Designing a Minibinder for Type III Pantothenate Kinase

Type III pantothenate kinase, here from Pseudomonadota, catalyses the first step of coenzyme A biosynthesis. The site considered lies near its C-terminus, on an exposed strand and the loops and helices around it.

Target sequence: MILVVDIGNTRIKWAFVSGRGLIDPGEAVHERTPGAALESLAKAAPGRPDRVVAVNVAGKDFVSAFTEMVERRWDLAPEFVNTGRQGHGVRCAYADPSRMGSDRWVALIAGFRLAAGAACVIDAGTAVTLDAVDSGGRHLGGLILAGPRVIAAALDRHTSGIGETRGHSRPARGAAVLGSSTDEAVAKGAMLGLAGALDRAMSAVTGELDEQPAVYLTGGDATTLAPWLEIPCEHRPYLVLEGLGSIAGALDLRPPGR

Starting sequence of the 91-residue binder: MVLNREFLSALLALIRALIEAARRRRDSRRDRDDLRFLETYAAALERLLRNMERRAAAGRDDDADEPEVIISDRNYDRILRIAEKLRRRRR

Modelled complex:
């Protein structure tokens, strides 16, 4: 089996991959507890993987510790996927592909393969990103937006009278669009602003392509954000890991196309 | 809401019927906006269902991790309101 690992700025996510799918997916916060995060990964492994395939957007200290743990425990070197000019049927829109986060690149490839055509991929993490690809595999570019917790933290830091915002918008069915407390106004404002920007971007992409792309949504805030979006989307909580499995040749995301 | 393929197919069938009915009744700006909304929503559902059906036919994993589809309650309620409006107009 292959171990796939998504090394984010705040979290590390992992799964084992067989031809049938992801096996025992797990995650840990590593920002303040790097040793505990790596121990959680090591304990989750049912045995020695044949390969370790990873994507990394975290700092050098955690990646070095991860690499050392993999080498020491399994006598393997991790294989890191990086954004390229093209690969796996997709052509990168960035003038310099190394400037596009490799997690976004992997997720976009996964979305393209799952859709077997045009796709929009939304990752609702600490930042909220959108990337789009046409049916021929041309990356159309993307957006990077502050996530709801980043928005709330920024308002708390830069305005008097906004206290600590712990909640997202309260999930009340039929609830008004506008908040009736400072906490509600911040939470609903963050969600409405994000969803509005994403909806507008997806509408523009649909117009450019003259077709409706498939919409994939991932990230820790996916289920909170999705109900604010205007069109149905497919939630894939481990899209980056699925992308890594597909890139490694261990997971087939496309149905047979004959 | 998290919905299965059977429900989404039924929703798409409803929306297609509403589109056909709405095309016969182009009386106002609101009616044209409703038609555009229905057409956009149907295209998104068609795309999503086609992909779900391809994966099911390809022998996907036994699925505790079946892909989730999420729609907003507001948009679902809008579809139902359009349906009631068009039903009342068919006399």
């Amino acid at each position: 089996m292959i171990l796939v690992v998504d090394i984010g700025n705040t979290r590390i996510k992992w799964a084992f991959v067989s031809g049938r799918g992801l096996i025992d997916p797990g995650e840990a916060v590593h920002e303040r507890t790097p040793g505990a995060a790596l121990e959680s990964l090591a304990k989750a492994a049912p045995g020695r993987p044949d390969r370790v395939v990873a994507v990394n957007v975290a700092g050098k200290d955690f990646v070095s510790a991860f690499t050392e743990m993999v080498e020491r425990r399994w006598d393997l070197a991790p294989e890191f996927v990086n954004t390229g000019r093209q690969g796996h049927g997709v052509r990168c829109a960035y003038a310099d592909p190394s400037r596009m986060g490799s997690d976004r690149w992997v997720a976009l490839i996964a979305g393209f393969r799952l859709a077997a055509g045009a796709a929009c991929v939304i990752d609702a993490g600490t930042a909220v990103t959108l990337d789009a690809v046409d049916s021929g595999g041309r990356h159309l570019g993307g957006l990077i937006l502050a996530g709801p917790r980043v928005i709330a933290a920024a308002l708390d830091r830069h305005t008097s009278g906004i206290g600590e915002t712990r909640g997202h918008s309260r999930p009340a069915r039929g609830a008004a669009v506008l908040g009736s407390s400072t906490d509600e106004a911040v939470a609903k404002g963050a969600m409405l602003g994000l969803a509005g920007a994403l909806d507008r971007a997806m509408s523009a992409v649909t117009g450019e392509l003259d077709e409706q792309p498939a919409v994939y949504l991932t990230g820790g805030d996916a289920t909170t954000l999705a109900p604010w979006l205007e069109i149905p989307c497919e939630h894939r909580p481990y899209l980056v890991l699925e992308g890594l499995g597909s890139i490694a040749g261990a997971l087939d995301l496309r149905p047979p196309g004959r | 809401m998290v919905l299965n393929r059977e429900f989404l197919s039924a929703l798409l069938a409803l929306i297609r019927a509403l589109i056909e009915a709405a095309r016969r009744r182009r009386d106002s700006r609101r009616d044209r906006d409703d038609l555009r909304f229905l057409e956009t929503y149907a295209a998104a559902l068609e795309r999503l269902l086609r992909n779900m059906e391809r994966r099911a036919a390809a022998g996907r994993d036994d699925d505790a991790d079946e892909p989730e589809v999420i729609i907003s309650d507001r948009n679902y309620d809008r579809i139902l309101r359009i349906a009631e409006k068009l039903r009342r107009r068919r006399r």

The binder lays its second helix across the target's Gln212, Ala214 and Pro232, and pairs its second strand with the target's Cys233 and His235. Below, residues numbered above 100 belong to the target, and the rest to the binder unless stated otherwise. All structures and effects on binding come from computer prediction, not from experiment. Each mutant is made from, and compared with, the best design so far, called the working design.

The first mutant combines T40R, E68T and I70L, and predicted binding is stronger. On the second helix, Arg40 reaches Ser203, whereas threonine only grazed Gln212 and Ile231. On the strand, Thr68 packs against His235 in place of a hydrogen bond, and Leu70 covers Thr223, Ala226 and His235 as isoleucine did. Backbone pairing survives, although Asp62 loses its salt bridge to the target's Arg20. No single replacement can be credited, and all three enter the working design.

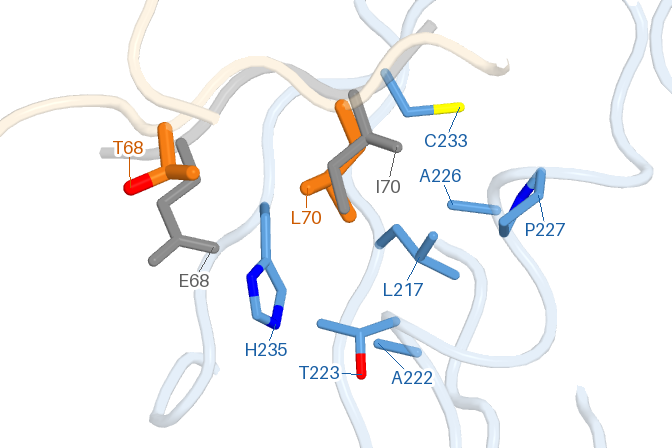
I70L and E68T near the target's Thr223, Ala226, Cys233 and His235, with old side chains gray, new ones orange and target residues blue. Dashes in these pictures mark polar contacts in a single prediction; the description keeps to bonds found in a majority of the models.

R47T, on the second helix, leaves predicted binding about the same. Arginine forms hydrogen bonds to the backbone of Ala115, Ala118 and Gln212; threonine keeps the Gln212 bond and packing on Ala214. The long side chain appears dispensable, but the working design stays as it is.

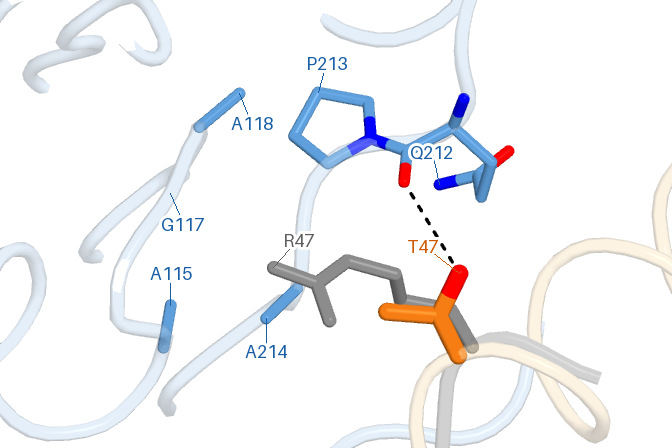
R47T beside the target's Ala115, Ala118, Gln212 and Ala214.

With E20V, predicted binding is essentially unchanged. Neither side chain at this first-helix position makes steady contact with the target, and the replacement is set aside.

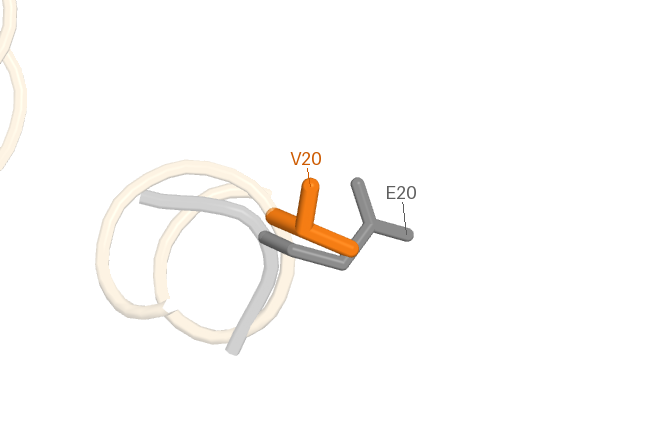
E20V, with no target residue close enough to be drawn.

Together, R40S, D65E and L70H make predicted binding much weaker, and no reliable pose emerges. Arg40 had touched Ser203, while the loop residue Asp65 had no steady partner. A polar histidine may suit Leu70's place against Thr223 and Ala226 poorly, but its effect cannot be separated from the others.

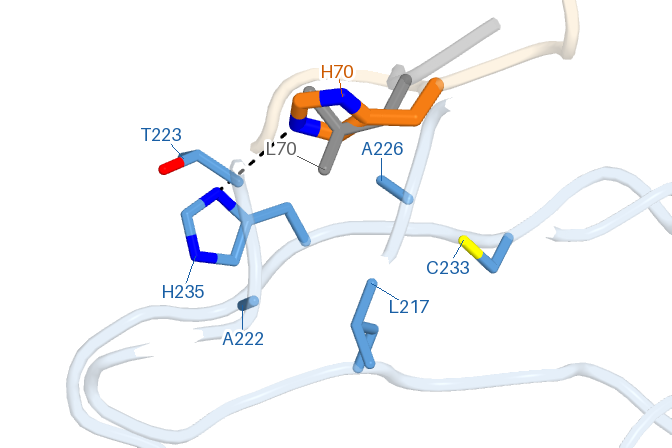
L70H among the target's Thr223, Ala226, Cys233 and His235.

Predicted binding is stronger for the mutant carrying V2T, Y41Q and R47T. Tyr41 packed on Ile231 and Pro232; glutamine keeps the Pro232 contact, and its amide forms a hydrogen bond to the backbone of Glu230. Thr47 again bonds to Gln212, and Leu48 gains contact with Ala214 and Cys233. Since R47T alone was neutral and position 2 lies off the interface, Gln41 is a plausible, though unproven, contributor. This becomes the working design.

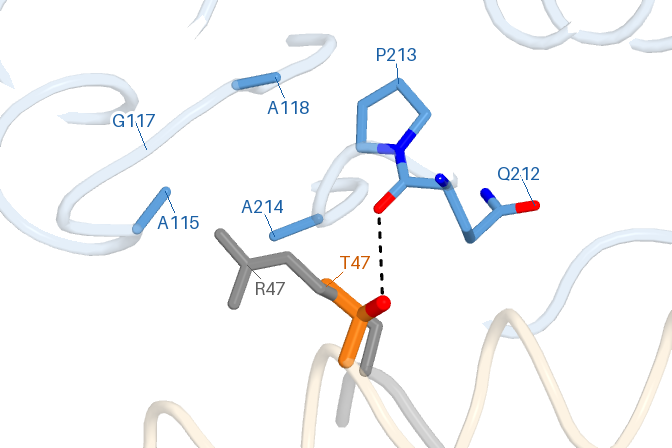
R47T near the target's Gln212, Pro213 and Ala214.

A43S makes little difference to predicted binding. Serine rests against Gln212 just as alanine does, its hydroxyl finding no new partner, so alanine stays.

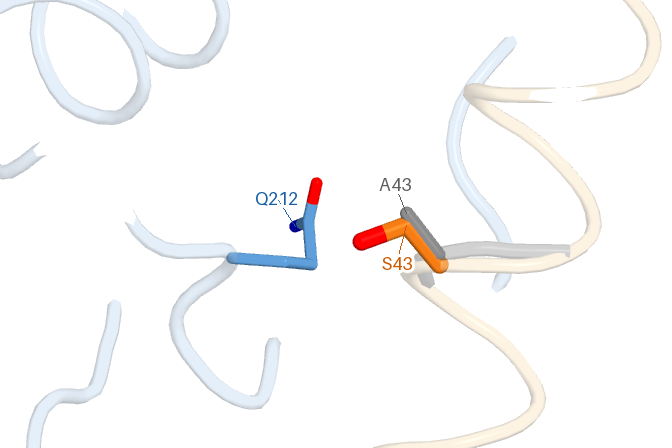
A43S next to the target's Gln212.

The replacement I71V gives stronger predicted binding. Isoleucine at this strand position has no steady contact in the working design, whereas valine packs on Pro232. The smaller side chain, still branched and suited to a strand, may settle more easily against the proline ring. Val71 is carried forward.

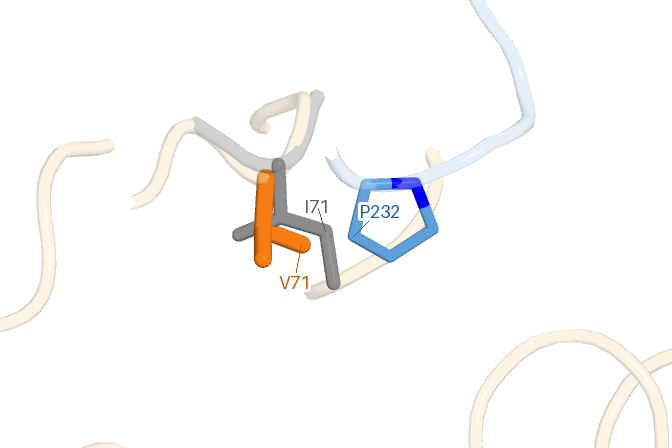
I71V next to the target's Pro232.

When L48W, D62E and N75I are combined, predicted binding is far weaker. Trp48 extends leucine's contacts with Ala214, Pro232 and Cys233 to Val215, Tyr216 and Glu234, but Gln41, Asn51 and Arg55 lose packing. On the third helix, Ile75 cannot make asparagine's hydrogen bond to the Glu230 backbone, and Glu62 has no steady partner. Crowding or the lost bond could be responsible; a wider contact need not be a better fit.

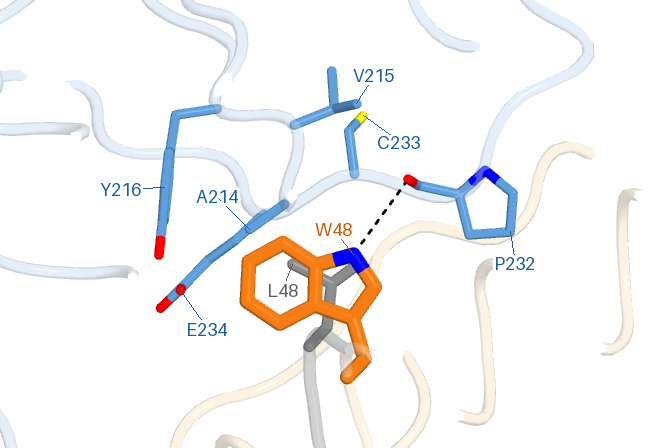
L48W against the target's Ala214, Tyr216, Pro232 and Glu234.

R40N, R74T and N75R together also leave predicted binding much weaker, with no dependable pose. In the working design, Arg40 now forms a salt bridge with Glu230, Asn75 bonds to that residue's backbone, and Arg74 only brushes Val177 and Trp228. Disturbing both of these links to Glu230 may explain the result.

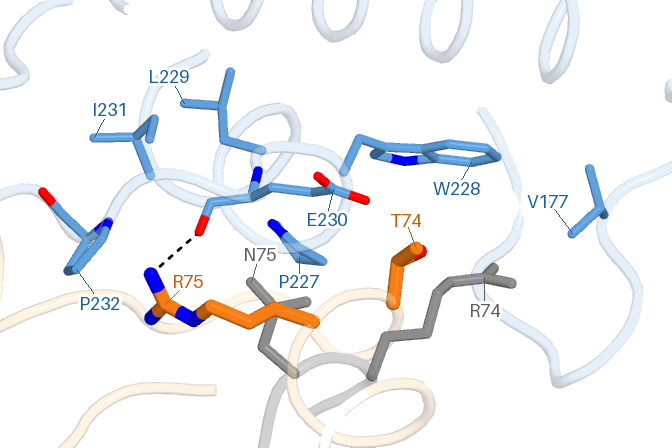
N75R and R74T near the target's Val177, Trp228 and Glu230.

With L48V alone, predicted binding is sharply weaker. Leucine reaches from the second helix to Ala214, Pro232 and Cys233, while valine makes no steady contact. It is probably too short to cover this nonpolar patch, and it also favors a helix less.

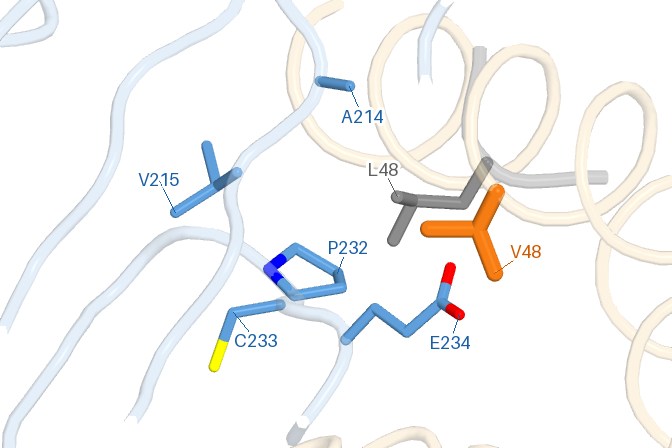
L48V facing the target's Ala214, Pro232 and Cys233.

One helical turn away, L45R yields far weaker predicted binding. Arginine still touches Pro232, as leucine did, but Gln41 loses its packing there and Leu70 its packing on Cys233. The contacts explain this only partly; placing a charge in nonpolar surroundings may be costly.

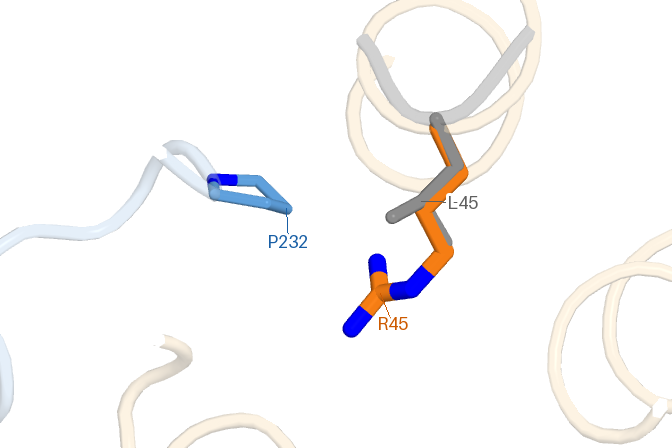
L45R beside the target's Pro232.

Predicted binding is much weaker after N51Y, and the binder cannot be placed with confidence. Asn51 sits on the second helix against Ala115, where there may be no room for an aromatic ring.

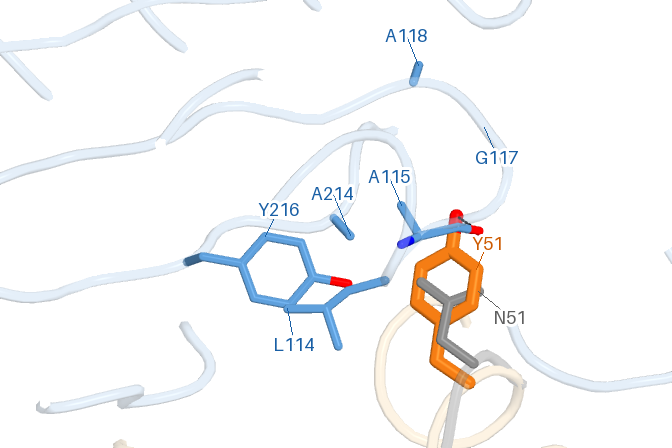
N51Y near the target's Leu114, Ala115 and Tyr216.

For L48V, A58V and R74I together, predicted binding is far weaker and the pose uncertain. Ala58 had packed on Pro256, and Arg74 lay at the fringe. Because L48V causes a large loss alone, this mutant says little about the other two replacements.

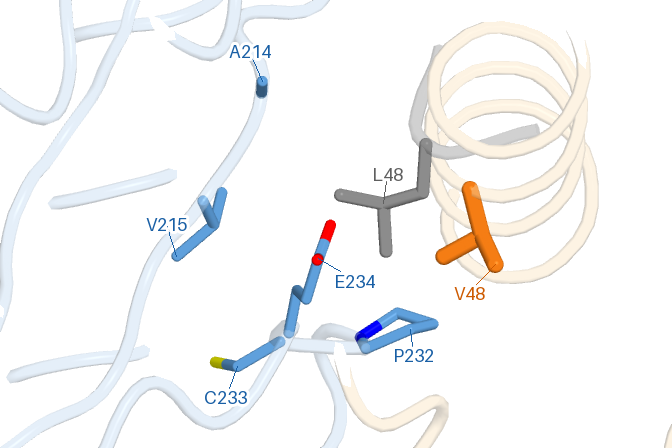
L48V near the target's Ala214, Pro232, Cys233 and Glu234.

R60I, in the loop after the second helix, makes predicted binding stronger. Arginine formed a salt bridge with Asp252 and hydrogen bonds to the backbone of Asp252 and Arg254. Isoleucine instead packs on Asp252 and Leu253, while Arg55 and Ala58 gain contact with Pro255, and Arg55 bonds to the Leu114 backbone. Nonpolar packing may be worth more here than polar bonds that compete with water. Ile60 joins the working design.

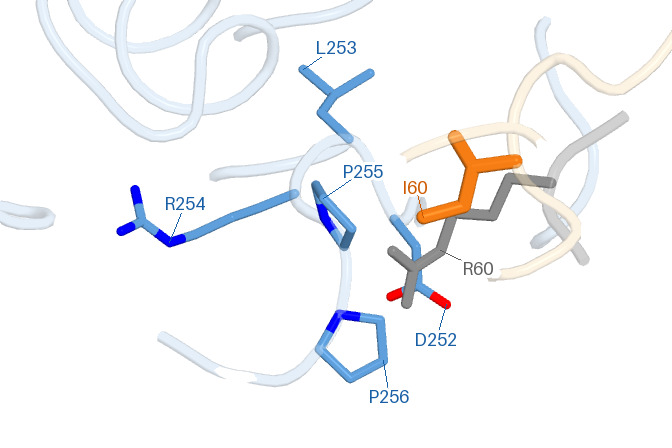
R60I beside the target's Asp252, Leu253 and Pro255.

A mutant with E39Q, A44D and N51E shows much weaker predicted binding and no trustworthy pose. Glu39 had no steady contact, but Ala44 fitted against Gln212 and Pro232, and Asn51 against Ala115. Carboxylates in these close quarters could be unfavorable, though neither is tested alone.

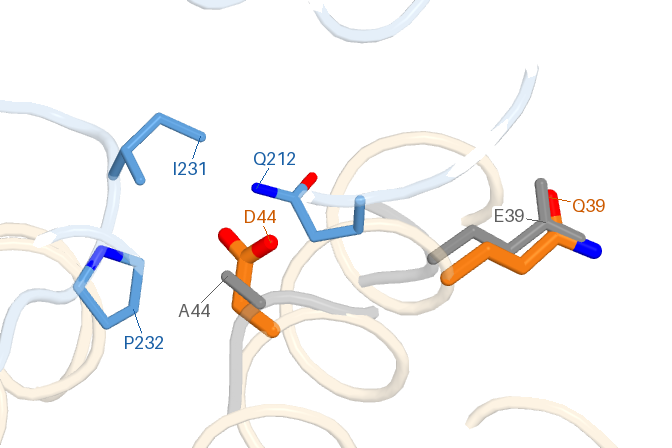
A44D and E39Q, laid onto the earlier design's pose, near the target's Gln212, Ile231 and Pro232.

With A43P, R55F and N75T, predicted binding is greatly weakened. Phe55 keeps contact with Pro255 but gives up arginine's salt bridge to Glu234 and hydrogen bond to Leu114. Pro43 still touches Gln212, yet proline tends to distort a helix. Thr75 preserves the bond to Glu230, so suspicion falls mainly on the other two replacements.

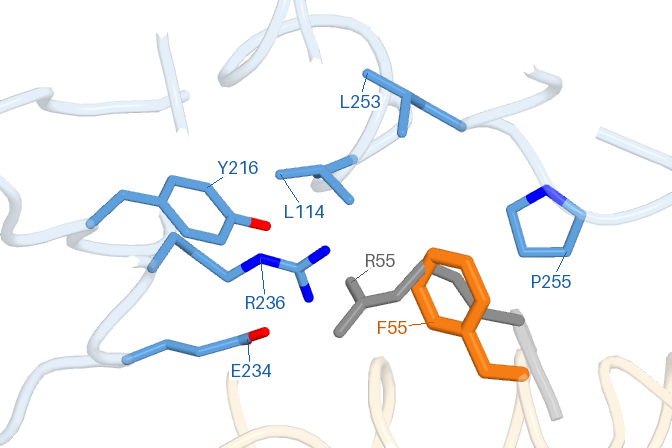
R55F among the target's Leu114, Glu234, Arg236 and Pro255.

The best design overall is therefore the one completed by R60I. It also carries V2T, T40R, Y41Q, R47T, E68T, I70L and I71V, and its predicted binding is far stronger than at the start, with a confidently modelled interface.

Final sequence: MTLNREFLSALLALIRALIEAARRRRDSRRDRDDLRFLERQAAALETLLRNMERRAAAGIDDDADEPTVLVSDRNYDRILRIAEKLRRRRR

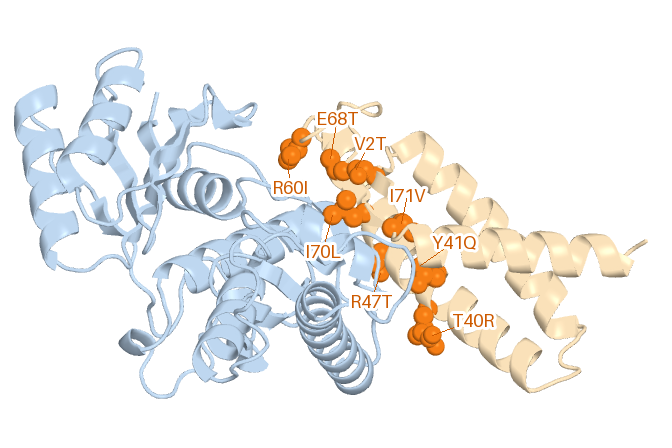
The final complex, with the target pale blue, the binder pale orange and side chains that differ from the start as orange spheres.

Against this target, the predictions favor well-fitted nonpolar side chains around Pro232: leucine at binder positions 45 and 48, and valine at 71. They also favor a nonpolar residue at 60, against Asp252 and Leu253. The best design pairs its strand with Cys233 and His235 through Thr68 and Leu70, and its polar residues meet backbone groups: Gln41 and Asn75 at Glu230, Thr47 at Gln212, and Arg55 at Leu114, with an added salt bridge to Glu234. Those choices are less certain, having mostly been tested in combination. Positions 20, 43 and 47 tolerate some change. The predictions argue most clearly against a shorter side chain at 48, arginine at 45 and a bulky ring at 51, and more tentatively against tryptophan at 48, histidine at 70, acids at 44 and 51, proline at 43 and loss of arginine at 40 or 55.